# Substitutions in a minibinder against a bacterial ASCH domain-containing protein

Target sequence: MRALTIRQPWADAIAHGAKRVENRTWTTDYRGPLLIHAGAQWAEHVWGPSDGPDVRSAVLAVATLTDIHPSRRCCDPWGEWQPNVHHWVLTDVRTLARPVPATGRLSLWTPSDDLTEHINTILEDTP

Starting binder sequence: MKIEVKEIVMLQTFPVPREKGKILIKVEVKDKNGKEHVAKVIMKESEFTKEEVIKKAAEILNK

All structures and effects described here were computed by structure prediction, and none was measured in a laboratory.

## The first strand and the loop after it

The first candidate, V9I/P15T/E45H, greatly weakened the modelled interaction. In the starting binder, Pro15 lay against target Pro9, Trp10, Ala13 and Trp78, and Glu45 hydrogen-bonded to Trp78. The candidate could not be placed reliably on the target. Putting polar threonine into that hydrophobic patch may have been costly, but its effect was not isolated.

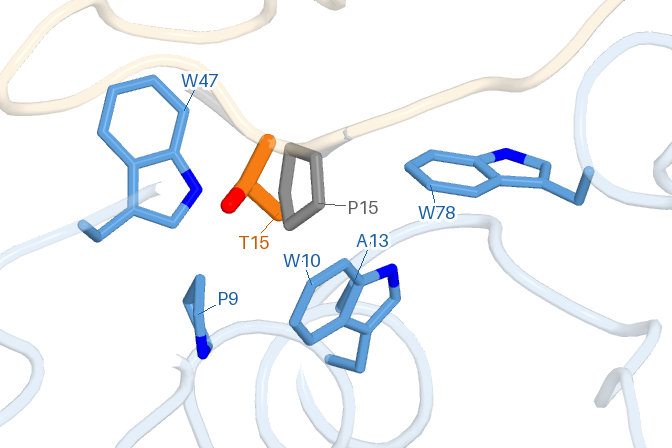
P15T laid onto the earlier pose near target Pro9, Trp10, Ala13 and Trp78, with the old side chain gray, the new one orange and target residues blue. Here and below, any dashes link polar atoms that lie close in one sampled model; a bond that most other predictions lack is treated as absent in the text.

With V9E/M10F, predicted binding was reduced. Binder Val9 had only grazed the target, whereas Glu9 formed a salt bridge with target Arg73. Binder Glu7 lost its own bridge to that arginine, suggesting an exchange of partners with little gain. Phe10 rested on target Gln82, as methionine had.

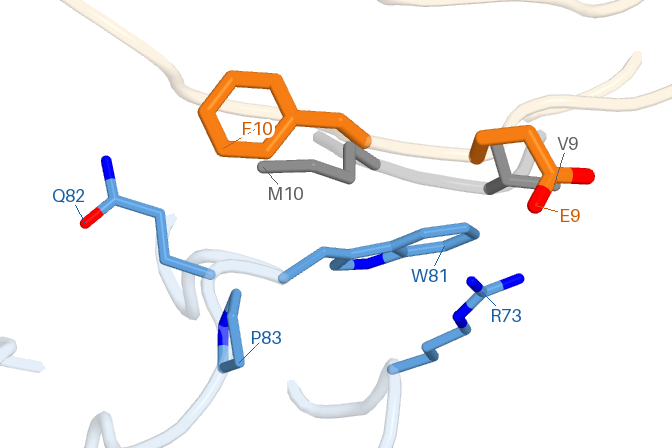
V9E and M10F near target Arg73, Trp81 and Gln82.

F14H/P17R was predicted to stabilize the complex and became the best design so far. Binder Phe14 had touched target Trp10, Val46 and Trp47, while His14 touched only Trp10. Binder Pro17 had lain against target Pro9, Trp47 and Asp51. Arg17 instead reached Trp42, Val46 and Ser50, formed a salt bridge with Asp54, and made a backbone hydrogen bond with Trp47. These polar contacts may have helped, although the two substitutions were not separated.

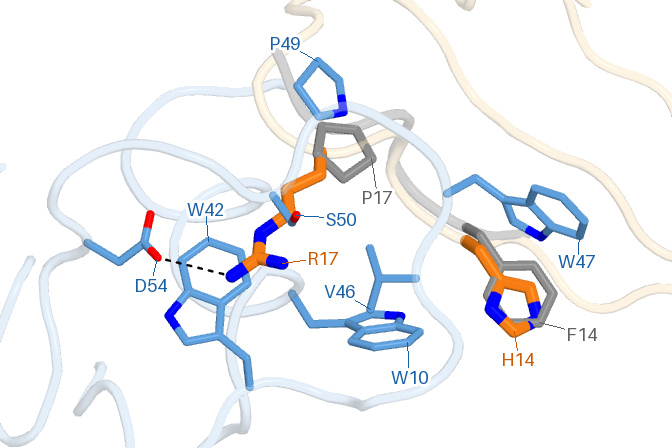
F14H and P17R with target Trp10, Trp42, Val46, Trp47 and Asp54.

The modelled interaction became weaker with L11M/R17P. Binder Met11 kept the backbone pairing with target Trp81 but lacked leucine's contact with Pro77. Proline, having neither a charge nor an amide hydrogen, traded the polar bonds of binder Arg17 for packing on target Pro9, Trp47 and Asp51.

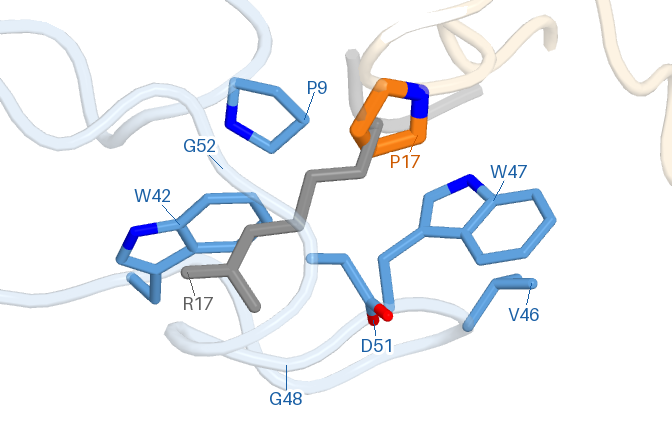
R17P beside target Pro9, Trp42, Trp47 and Asp51.

I8L/R18Q/K50Q also reduced predicted binding. Binder Leu8 stayed against target Trp81, but Gln18 moved to target Pro49, giving up arginine's contacts with Asp51, Gly52 and Asp54. Neighbouring Arg17 lost its Asp54 bridge too, and binder Gln50 replaced lysine's salt bridge to target Asp76 with a hydrogen bond. Removing positive charge opposite these aspartates plausibly contributed.

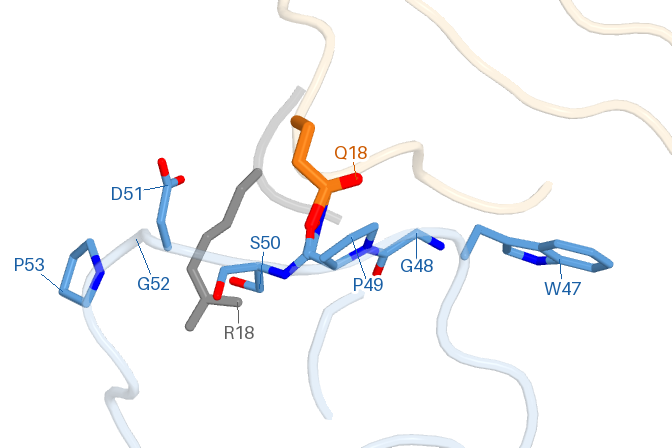
R18Q near target Pro49, Ser50, Asp51 and Gly52.

## The loop and the helix

R17P/K50I left predicted binding about the same and was not carried forward. Binder Pro17 again settled on target Pro9, Trp47 and Asp51. In the helix, Ile50 lost lysine's salt bridge but kept its packing on target Asp76 and Trp81. Nonpolar contact thus seemed able to compensate for the lost charges.

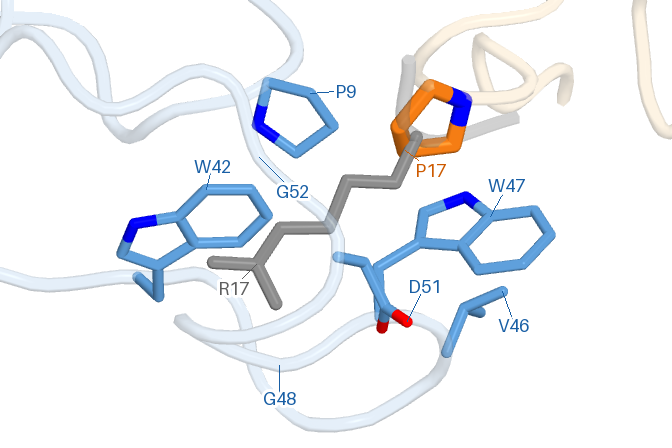
R17P near target Pro9, Val46, Trp47 and Asp51.

The candidate V9L/L11M/R17P was predicted to destabilize the complex. Binder Leu9 gained a backbone hydrogen bond to target Arg73, but Glu7 lost its bridge there. Binder Met11 again missed target Pro77, and Pro17 packed only on Trp47. Since R17P had been tolerated alongside K50I, suspicion fell on the flexible methionine common to both weaker R17P candidates.

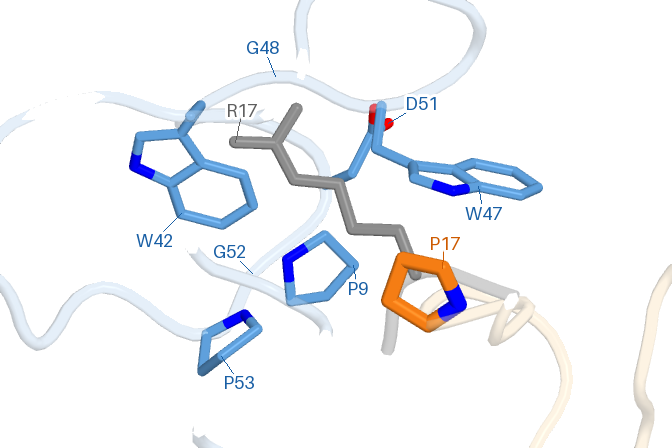
R17P with target Pro9, Trp42, Trp47 and Asp51.

Predicted binding fell sharply with V9E/K50H. Binder His50 hydrogen-bonded to target Asp76 and the Pro77 backbone in place of lysine's salt bridge, and Glu9 again took target Arg73 from Glu7. The binder shifted, pulling its Ile8 off target Trp81 and its Met10 off Gln82. The new polar bonds apparently did not offset this loosening of the strand.

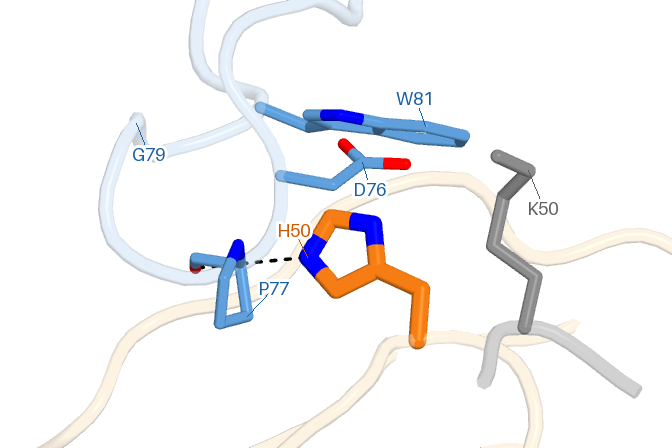
K50H beside target Asp76, Pro77 and Trp81.

R18N/E19Q/E45L made the modelled interaction much weaker. The short, neutral Asn18 of the binder lost arginine's hold on target Asp51, Gly52 and Asp54 and merely brushed Val46. Binder Gln19 gained a backbone hydrogen bond to target Trp47, while Leu45 touched Trp78 without glutamate's hydrogen bond. The binder adopted a different pose, perhaps because these polar anchors had been fixing its orientation.

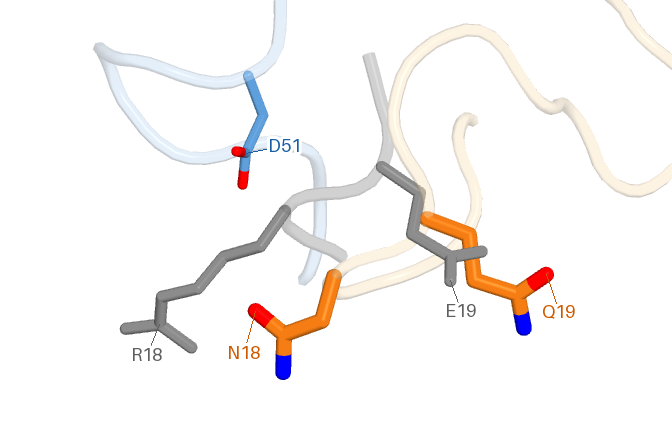
R18N and E19Q near target Asp51, with the old binder laid onto the new pose.

Predicted binding was essentially unchanged by V9L/K50I, which was not kept. Binder Leu9, like valine, hardly reached the target. Binder Ile50 once more covered target Asp76 and Trp81, supporting the inference that lysine's charge was dispensable when this packing remained.

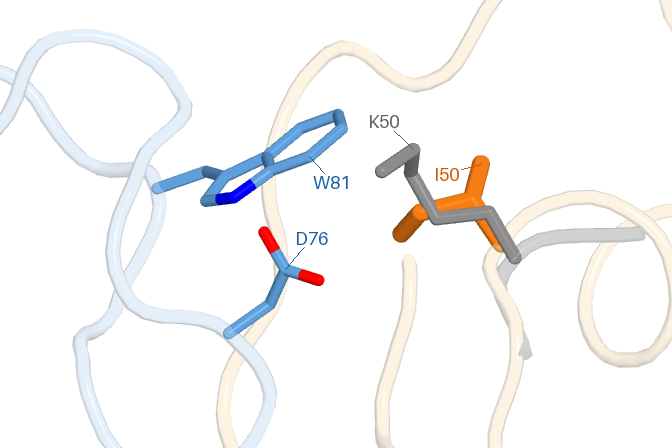
K50I against target Asp76 and Trp81.

With M1G/R17P/K50I, predicted binding improved, and this candidate became the best design so far. Binder Pro17 returned to target Pro9, Trp47 and Asp51, and Ile50 lay on Asp76 and Trp81. Binder Pro15 gained a backbone hydrogen bond to target Trp47, which Val16 also now touched. Only M1G distinguished this candidate from the neutral R17P/K50I, yet neither Met1 nor Gly1 steadily contacted the target, so direct contacts did not explain its effect.

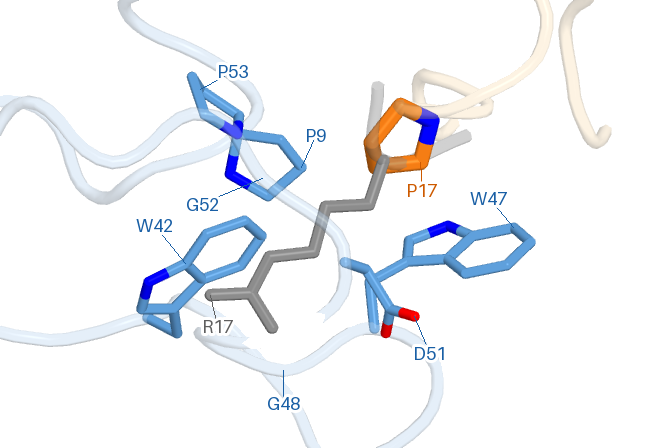
R17P among target Pro9, Trp47, Asp51 and Gly52.

## Contacts around target Trp78, Trp81 and Asp51

T13D/R18H/F48Y was predicted to destabilize the complex severely. Binder Thr13 had hydrogen-bonded to target Trp10 and Pro77 while packing on Pro77 and Trp78. Binder Arg18 had bridged to target Asp51, and Phe48 had covered Asp76 and Pro77. No dependable pose emerged. Burying aspartate against proline and tryptophan rings was a plausible cause, though any of the substitutions could have contributed.

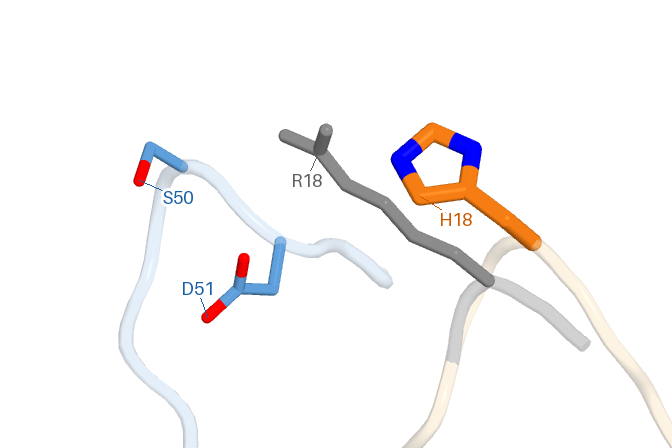
R18H laid onto the earlier pose near target Ser50 and Asp51.

L11V/I50L weakened the modelled interaction. The smaller Val11 of the binder retained both backbone pairing and packing with target Trp81, while Leu50 touched Trp81 but no longer Asp76. Binder Glu7 and Met10 also lost target Arg73 and Gln82, respectively. Side-chain shape, beyond hydrophobicity alone, appeared to matter around this tryptophan.

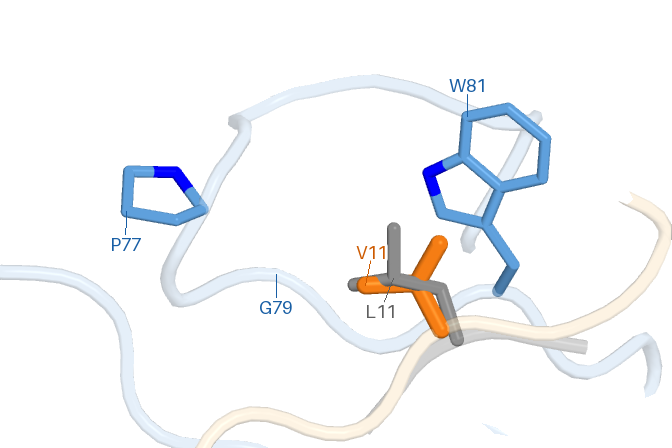
L11V beside target Pro77, Gly79 and Trp81.

A large drop in predicted binding followed V9Y/P17Q/E45F. Binder Tyr9 remained peripheral, while Gln17 left proline's site for target His45. Binder Phe45, unable to accept glutamate's hydrogen bond, moved from target Trp78 to Pro9 and Trp10. The pose shifted, and binder Gln12 switched from target Glu80 to Gln82, suggesting that the strand had slipped.

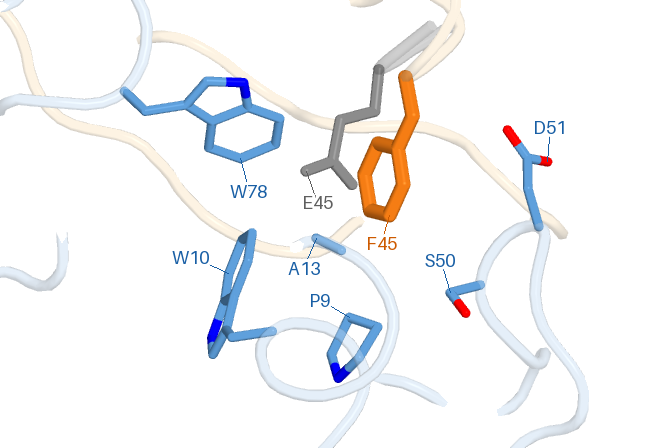
E45F near target Pro9, Trp10 and Trp78, with the old binder laid onto the new pose.

E7D/R18E had no appreciable effect on predicted binding and was not retained. Binder Asp7, though shorter than glutamate, preserved the salt bridge with target Arg73. Binder Glu18 lost arginine's bonds to target Ser50 and Asp51 and scarcely touched either. Tolerance of this charge reversal suggested that Arg18 was not essential in this design, and that the earlier failures involving it may have owed much to their other substitutions.

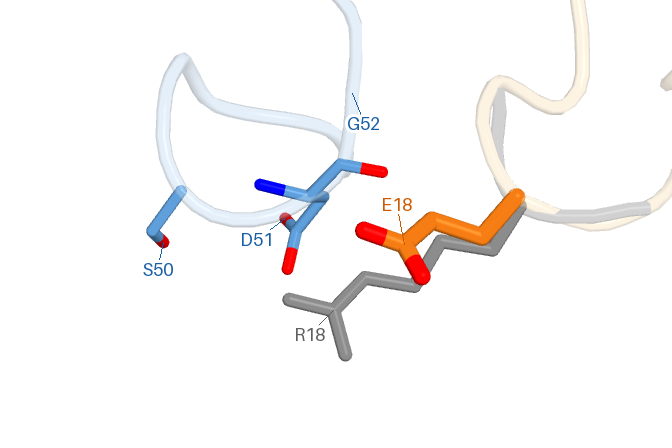
R18E near target Ser50, Asp51 and Gly52.

M10H/H14F/I50E greatly reduced predicted binding. Binder His10 added a hydrogen bond to target Gln82, and Phe14 touched target His45 as well as Trp10. Binder Glu50 left target Asp76, consistent with repulsion between like charges, and bridged to Arg73, which Glu7 lost. Binder Pro15 and Pro17 also lost contact with target Trp10 and Pro9, respectively. The share owed to restoring phenylalanine could not be determined.

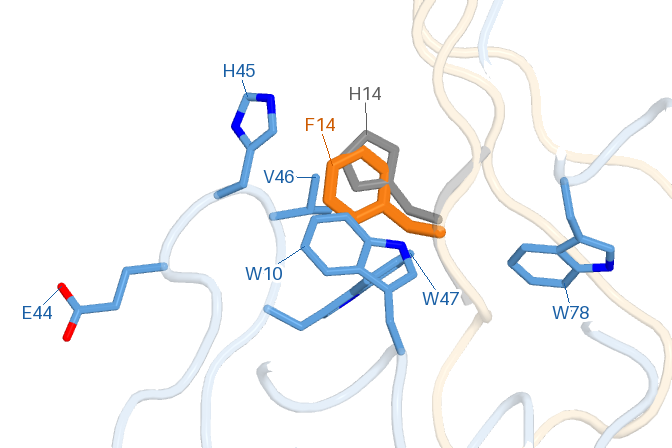
H14F with target Trp10, His45, Val46 and Trp47.

## The interface as a whole

The best design overall came from the M1G/R17P/K50I candidate and differed from the start by M1G/F14H/K50I. Its modelled interaction was much stronger than that of the starting binder, and its interface was predicted with confidence.

Final binder sequence: GKIEVKEIVMLQTHPVPREKGKILIKVEVKDKNGKEHVAKVIMKESEFTIEEVIKKAAEILNK

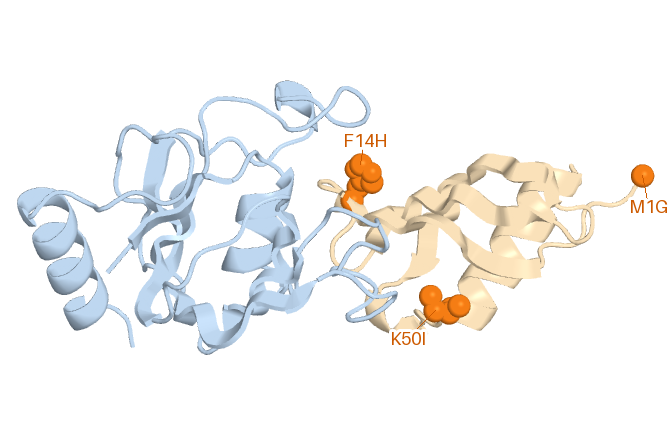
The final complex, with the target pale blue, the binder pale orange and side chains that differ from the start as orange spheres.

The predictions favored a binder whose first strand paired with target Trp81 and filled the neighbouring tryptophan- and proline-rich surface. On the binder, this meant Ile8 and Leu11 against target Trp81, small uncharged Thr13 against Pro77 and Trp78, Pro15 in the Pro9, Trp10, Ala13 and Trp78 patch, and Phe48 over Pro77. Binder position 50 suited isoleucine or lysine, each spanning target Asp76 and Trp81, and position 17 accepted proline or arginine.

Among the polar contacts, the favored designs kept an acid at binder position 7 for target Arg73, Gln12 for Glu80, and Glu45 for Trp78. His14 and Gly1 accompanied the predicted gains without a clear explanation from their contacts, while position 18 tolerated either charge in the final background.

The predictions argued against acids at binder positions 9 or 50 that competed for target Arg73, against aspartate at 13 or threonine at 15, and against replacing Leu11 or Glu45. Because each of these was tested alongside other substitutions, the cautions were inferences from the combinations.